Target, a metal-binding protein from Gammaproteobacteria: MSTKPLLRISLLVVAAFSLEAFSESEKLVASGGGEISESTLLDVYKSPTCRCCSKWITHLKSHNPQGQGFKVQAHNKSNMPALKAERGIAPRHQSCHTGVSKEGYVFEGHIPARIIQQFLSEKPEGAIGLAVPGMPKGSPGMEMGAMFSPYNVLLLKADGSSTIYAQITQQQEQY

Starting binder: DDEETDEFIREFLARLRNPNYTKEDRRALYQMYRQMMEFYLGGDFSPYDRRNFERMEREYREVMA

Co-folded model of the target and the binder:
Amino acid sequence: MSTKPLLRISLLVVAAFSLEAFSESEKLVASGGGEISESTLLDVYKSPTCRCCSKWITHLKSHNPQGQGFKVQAHNKSNMPALKAERGIAPRHQSCHTGVSKEGYVFEGHIPARIIQQFLSEKPEGAIGLAVPGMPKGSPGMEMGAMFSPYNVLLLKADGSSTIYAQITQQQEQY
Amino acid sequence: DDEETDEFIREFLARLRNPNYTKEDRRALYQMYRQMMEFYLGGDFSPYDRRNFERMEREYREVMA
């Protein structure tokens, strides 16, 4: 009856569960309890040569109220339009770069860091994320001296619709 | 710099002709690509950059007519 000791030795489900547990352990280490809950993790997707994207990443990293800031991992992608479509970001809401939180929220464009933190603390029902369409002059990463164009931060919904989440009327209020 | 501008123009023109885009989509994309070029150029255009900028505007107007 023990003609298949390999079946038991295969550590069957236990070995498979161990591999799954190992993956979960890697997740836990990467997500580390207190540090993760104190810092906002963003994966930022951009083209390799996007200079305004890099400036926006610097804005995120410099926003550190009470020691609670952003950890940013940048990813260069060759087909940003396809990535945005896969994430449900309508062309009319698009910018040059796309941020993604650990929860899967999208942050499209030159959104002020403080507004992203506000959104993540609220997690509005039915929202997939935020967008600042295009690249408004003077938005974070688009600073051009005193030149500033007021803009809206849009709350994005899965059906491609949006509502106004915040209005930025003066440059200083976005920091 | 010229290489980055050429890439933006090629990407814009390919997207402008996507048949699934609405006029609102195309208008928003045109504004985004214009804003990106204005940021890269800083308001100072070479003759090469000006020709590319004018091409982008001309192609946009033709599609939107």

All structures and outcomes here are model predictions, and none was measured in an experiment.

## Trial 1

Mutating aspartate 25 to glutamate, phenylalanine 39 to tryptophan and tyrosine 40 to phenylalanine, all in binder helix 2, sharply reduced predicted binding. Asp25 had formed a salt bridge with target Arg92, Phe39 had lain against target Cys52, Lys55, Met142 and Met144, and Tyr40 had hydrogen-bonded to target Thr49 and Arg51. The variant could not be placed reliably, so the cause stayed open.

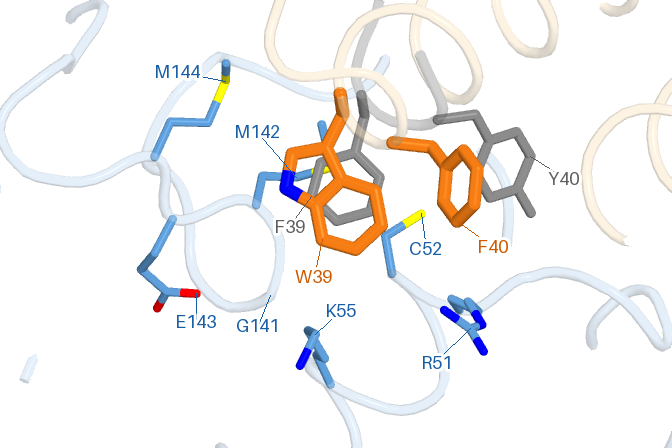
Phenylalanine 39 to tryptophan and tyrosine 40 to phenylalanine near Arg51, Cys52 and Met142, with old side chains gray, new ones orange and target residues blue. Throughout, dashed lines are the polar contacts of just the one model drawn; a bond that most other predictions lack is treated as absent in the text.

## Trial 2

With aspartate 1 to asparagine, glutamate 4 to isoleucine and arginine 15 to glutamine, predicted binding was essentially unchanged. In helix 1, Ile4 still touched target Thr49 but lacked the old salt bridge to Arg51. Gln15, also a hydrogen-bond donor, preserved the contacts with target Pro81 and Gln94. The starting design remained the running best.

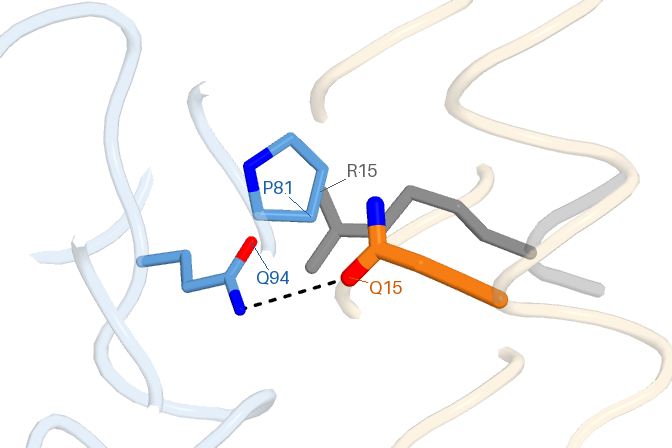
Arginine 15 to glutamine beside target Pro81 and Gln94.

## Trial 3

Alanine 28 to aspartate with tyrosine 40 to glutamate was computed to be highly unfavorable. No dependable pose emerged. Ala28, in helix 2, had rested against target Arg92, and an acid there may have been crowded or repelled by the binder's nearby Glu24 and Asp25.

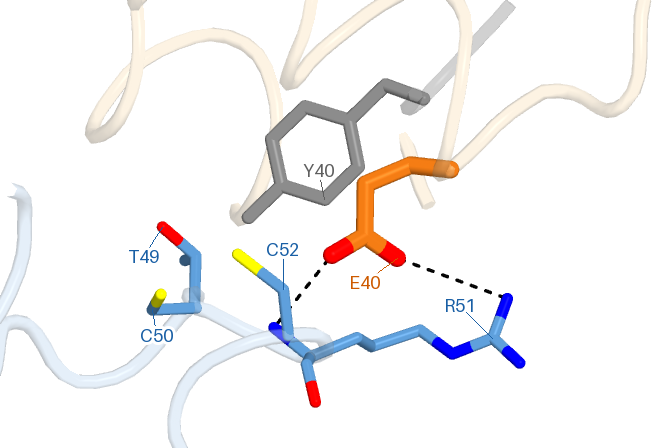
Tyrosine 40 to glutamate near target Thr49, Cys50 and Arg51.

## Trial 4

Three helix 2 mutations, glutamine 31 to arginine, methionine 32 to leucine and phenylalanine 39 to tyrosine, improved predicted binding. Leu32 took over methionine's packing on target Ser95, Gly134 and Met135. Tyr39 lay against target Arg51, Cys52, Met135 and Met142 and hydrogen-bonded to Lys55, which phenylalanine's side chain could not do. Arg31 made no stable contact. The new hydroxyl plausibly helped, though it was not tested alone. All three mutations were carried into the new running best.

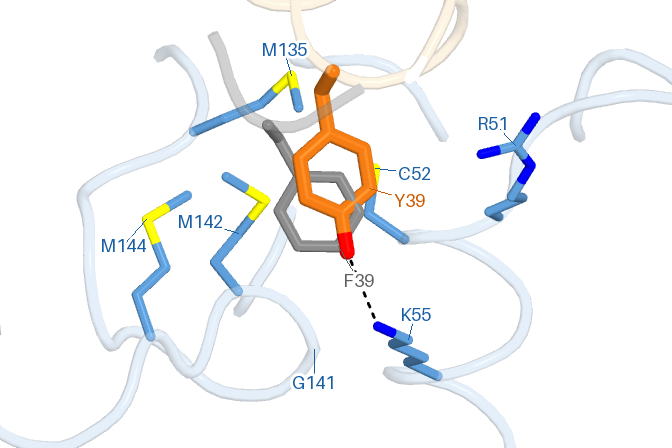
Phenylalanine 39 to tyrosine among target Cys52, Lys55, Met135 and Met142.

## Trial 5

Tyrosine 39 to glycine and tyrosine 40 to tryptophan left predicted binding about level with the running best. Neither new residue held a lasting contact, so the interactions with target Cys50, Arg51, Lys55 and their neighbors disappeared. The contacts did not explain why this cost so little. The pair was not kept.

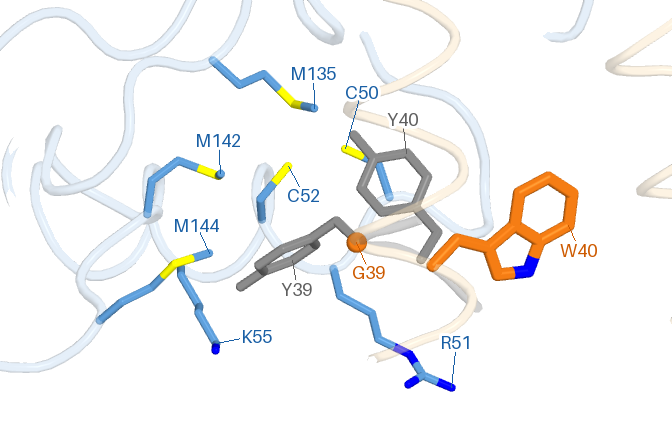
Tyrosine 39 to glycine and tyrosine 40 to tryptophan near target Arg51, Cys52 and Lys55.

## Trial 6

Predicted binding fell steeply with glutamate 11 to aspartate and tyrosine 21 to glycine. Glu11, in helix 1, had touched target Pro81, and Tyr21, in the following loop, had leaned on target Pro91. No trustworthy pose remained. Glycine removed a ring well suited to proline packing and may also have loosened the loop.

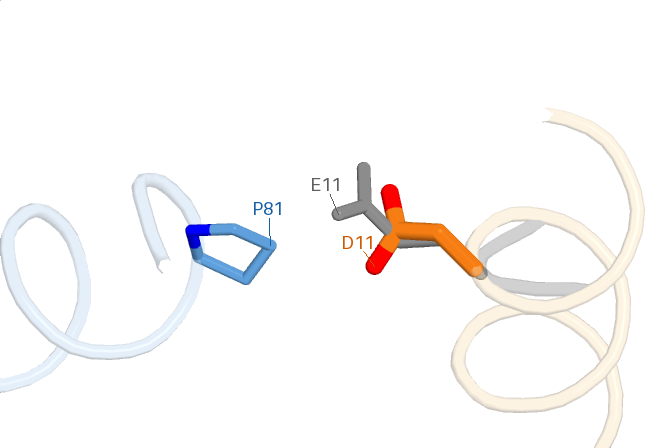
Glutamate 11 to aspartate near target Pro81, overlaid on the earlier design's pose.

## Trial 7

The variant with leucine 32 to isoleucine and tyrosine 39 to proline was far inferior by the score. Its placement on the target was uncertain. Proline may have distorted helix 2, while isoleucine, which branches next to the backbone, may have fitted poorly against target Ser95, Gly134 and Met135.

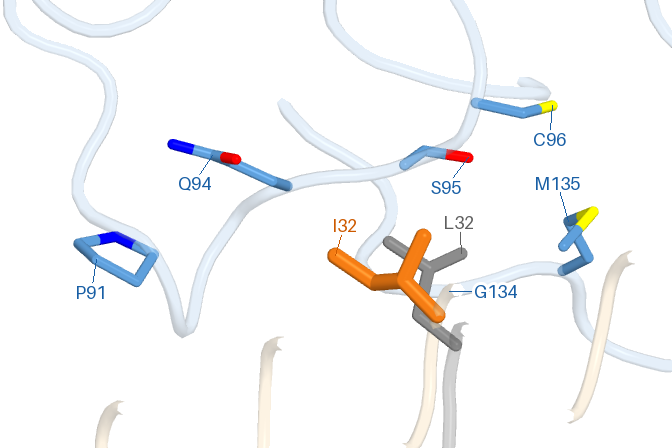
Leucine 32 to isoleucine near target Ser95, Gly134 and Met135.

## Trial 8

Glutamate 4 to alanine, alanine 28 to leucine and glutamine 35 to alanine greatly reduced predicted binding. Glu4 had only grazed target Thr49, making the helix 2 mutations likelier causes. Leu28 may have crowded target Arg92, and Ala35 could not supply glutamine's hydrogen bond to the target's Met135 backbone. There was no reliable pose to check this against.

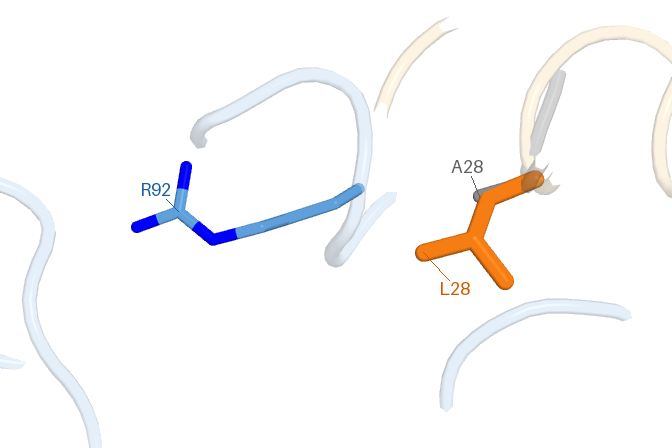
Alanine 28 to leucine near target Arg92, overlaid on the earlier design's pose.

## Trial 9

Together, tyrosine 21 to leucine, aspartate 25 to tyrosine and tyrosine 39 to valine were computed to be strongly unfavorable. They removed the ring against target Pro91, the charge paired with Arg92 and the hydroxyl reaching Lys55. No convincing complex was modelled, and these losses could not be separated.

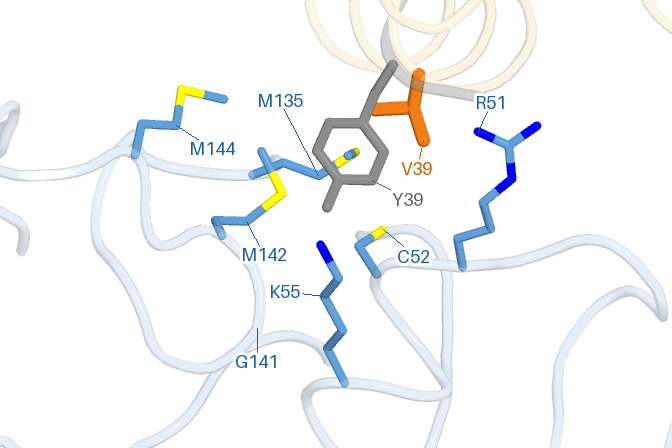
Tyrosine 39 to valine near target Cys52, Lys55 and Met142, overlaid on the earlier design's pose.

## Trial 10

A large drop in predicted binding followed glutamate 11 to arginine, aspartate 25 to asparagine and leucine 32 to isoleucine. The pose was again unresolved. Asparagine matched aspartate in size but lacked the charge to pair with target Arg92. Ile32, shared with trial 7, was also suspect.

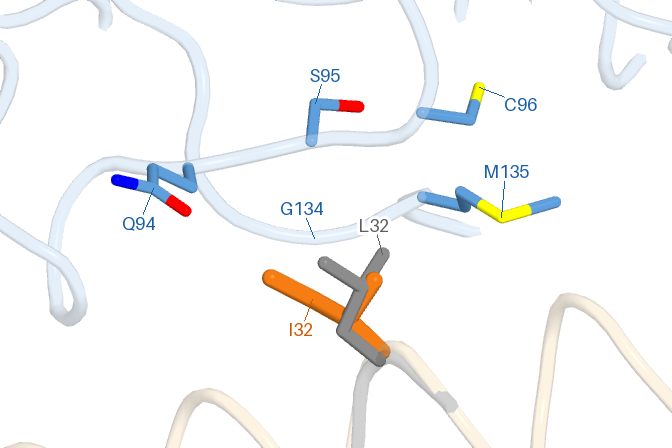
Leucine 32 to isoleucine near target Ser95 and Met135, overlaid on the earlier design's pose.

## Trial 11

Leucine 29 to valine and methionine 36 to glutamine, both in helix 2, reduced predicted binding. The shorter Val29 lost its hold on target Pro91, and binder Asp25 lost its hydrogen bond to the target's Arg92 backbone. Gln36 still touched target Cys96 and Met135, though a polar amide may have suited these greasy neighbors less well.

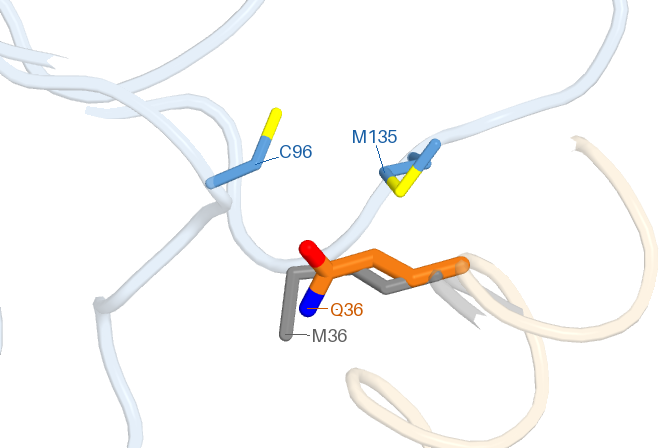
Methionine 36 to glutamine beside target Cys96 and Met135.

## Trial 12

Arginine 15 to threonine with tyrosine 40 to leucine proved much inferior by the score. Thr15 only brushed target Pro81 and was probably too short to bond with Gln94. Leu40 kept a backbone hydrogen bond to target Arg51 and touched Thr49 instead of Cys50. Elsewhere, binder Glu24 and Asp25 both let go of target Arg92.

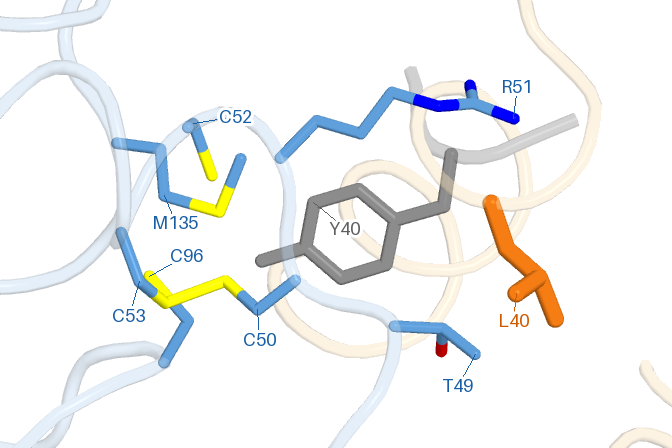
Tyrosine 40 to leucine near target Thr49, Cys50 and Arg51.

## Trial 13

Predicted binding was reduced by arginine 15 to glutamine, tyrosine 33 to phenylalanine and tyrosine 40 to glutamate. Glu40 gained a salt bridge with target Arg51. However, Gln15 missed target Gln94 this time, Phe33 in helix 2 lost a faint contact with target Pro81, and binder Leu29 left target Pro91. These losses may have outweighed the new charge pair.

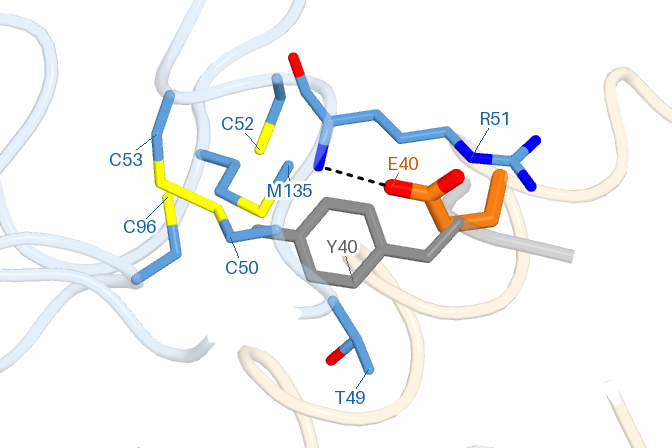
Tyrosine 40 to glutamate beside target Cys50, Arg51 and Cys52.

## Trial 14

Arginine 15 to glutamate, aspartate 25 to tyrosine and tyrosine 39 to histidine were computed to be very unfavorable. The original side chains had hydrogen-bonded or paired with target Gln94, Arg92 and Lys55, respectively. As with every earlier variant lacking Asp25, no credible pose was found, though other mutations always accompanied that loss.

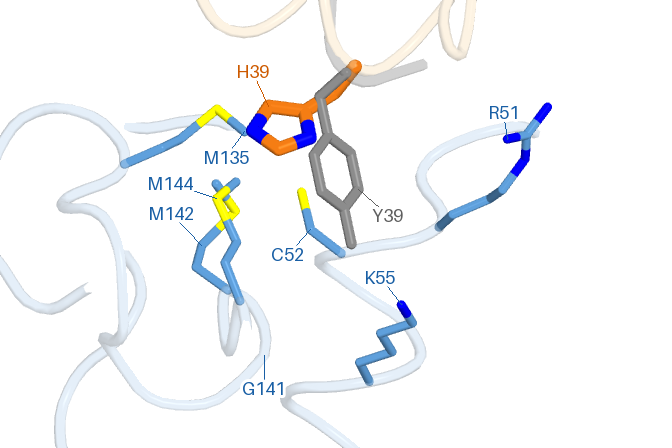
Tyrosine 39 to histidine near target Cys52, Lys55 and Met142, overlaid on the earlier design's pose.

## Trial 15

With glutamate 4 to aspartate and leucine 29 to tryptophan, predicted binding was greatly reduced. Asp4 made no lasting contact. Trp29 lay against target Pro91 and hydrogen-bonded to its backbone, but binder Glu24 and Asp25 lost their contacts with target Arg92. The bulky ring may have gained its bond by displacing more valuable ones.

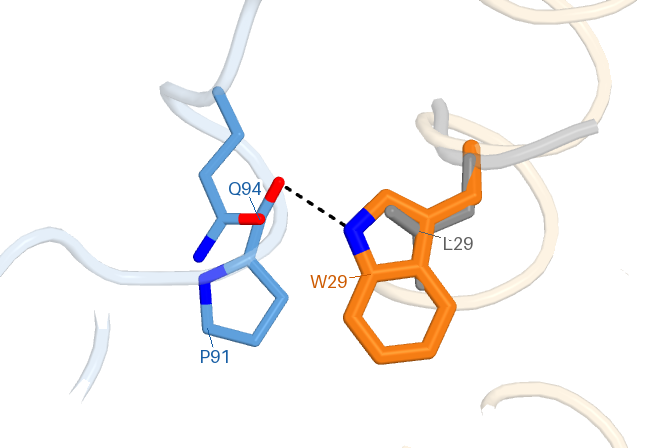
Leucine 29 to tryptophan beside target Pro91 and Gln94.

## Trial 16

Glutamate 4 to aspartate, now with arginine 15 to phenylalanine, was far inferior by the score. Asp4 touched target Thr49. Phe15 still met target Pro81, but its ring could not hydrogen-bond to Gln94. The binder also lost Glu24's packing and Asp25's hydrogen bond to target Arg92, and Leu32's contact with target Met135, suggesting a disturbance beyond the mutated sites.

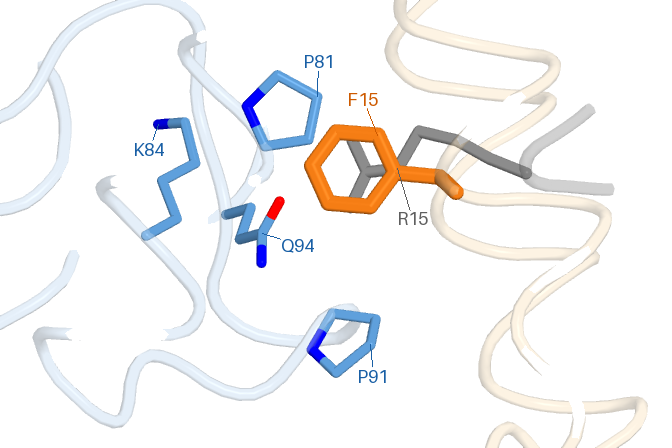
Arginine 15 to phenylalanine near target Pro81 and Gln94.

## Trial 17

Tyrosine 40 to glutamate with glutamate 62 to arginine improved predicted binding. Glu40 kept the backbone hydrogen bond to target Arg51 and added a salt bridge and a bond to that residue's backbone. Position 62, in helix 3, had no stable target contact before or after. Glu40 was thus the likelier cause, which would put the losses in trials 3 and 13 down to its companions. Both mutations joined the running best.

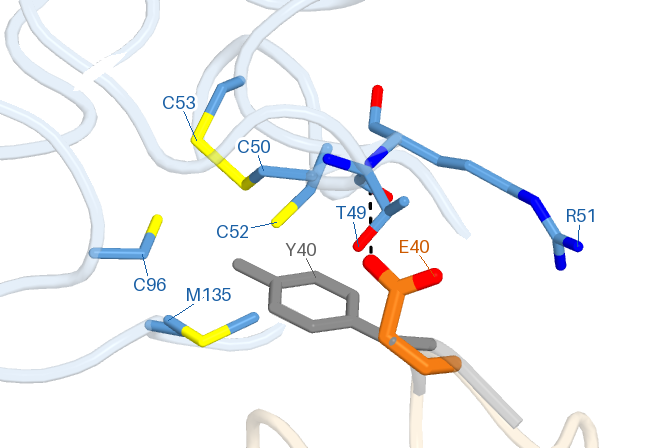
Tyrosine 40 to glutamate near target Thr49, Arg51 and Cys52.

## Trial 18

The combination of glutamate 11 to phenylalanine, glutamate 24 to tyrosine and leucine 32 to histidine was computed to be severely unfavorable. The binder shifted, Phe11 left target Pro81, and Tyr24 scarcely reached target Arg92. His32 kept leucine's partners and added target Cys96, but binder Leu29 and Met36 lost target Pro91 and Cys96, respectively. A new salt bridge from binder Glu38 to target Lys137 apparently did not compensate.

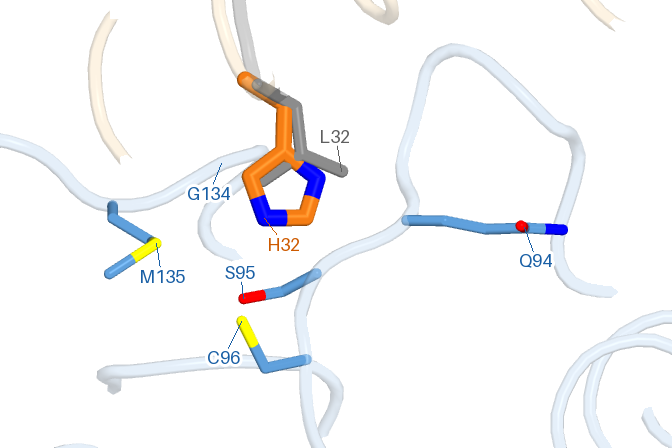
Leucine 32 to histidine near target Ser95, Cys96 and Met135, with the old binder overlaid on the new pose.

## Trial 19

Leucine 29 to alanine, glutamine 35 to tyrosine and glutamate 40 to lysine reduced predicted binding. Ala29 fell short of target Pro91, and Tyr35 touched target Gly134 and Met135 without glutamine's hydrogen bond. Lys40 placed a positive charge beside target Arg51, probably a repulsive pairing. Binder Glu4 formed a salt bridge with that arginine instead, while Glu24 and Asp25 lost their hold on target Arg92.

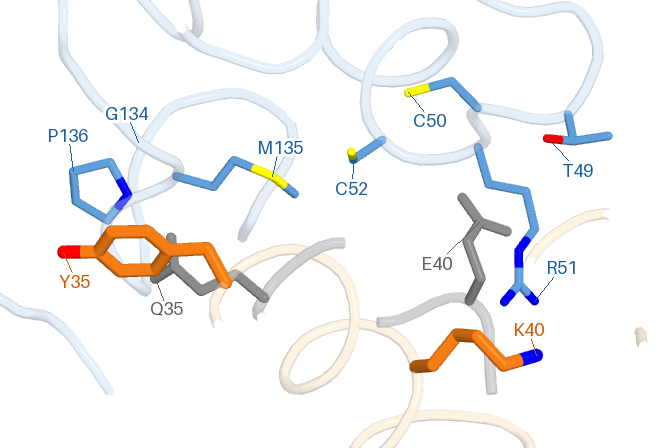
Glutamine 35 to tyrosine and glutamate 40 to lysine near target Arg51, Gly134 and Met135.

## What the predictions favor

The best design came from trial 17 and carried Arg31, Leu32, Tyr39, Glu40 and Arg62. Its interface was confidently modelled, and its predicted binding was greatly improved over the start.

Final binder: DDEETDEFIREFLARLRNPNYTKEDRRALYRLYRQMMEYELGGDFSPYDRRNFERMEREYRRVMA

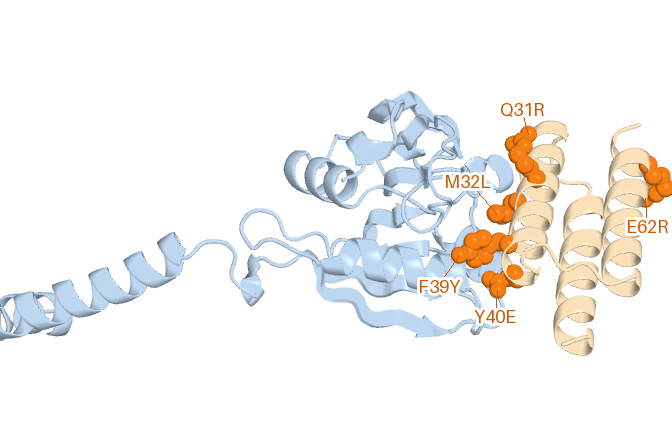
The final complex, with the target pale blue, the binder pale orange and side chains that differ from the start as orange spheres.

Most of the interface ran along binder helix 2. Since mutations came in groups, each preference is an inference. The predictions favored acids facing the target's arginines, with Asp25 at Arg92 and Glu40 at Arg51, alongside Glu24 and a small Ala28 against Arg92. Between these charge pairs they favored nonpolar packing: Leu29, with the loop's Tyr21, on target Pro91, and Leu32 and Met36 around target Met135.

Hydrogen bonds came from binder Gln35 to the target's Met135 backbone and from a long donor at position 15, preferably arginine, to target Gln94. Tyr39 suited target Lys55 and its neighbors, although trial 5 suggested it was not essential.

The predictions argued against replacing Asp25, enlarging Ala28, putting smaller or much larger residues at 29, and using isoleucine or histidine at 32, proline at 39 or lysine at 40. Above all, they disfavored new contacts gained at the expense of the hold on target Arg92.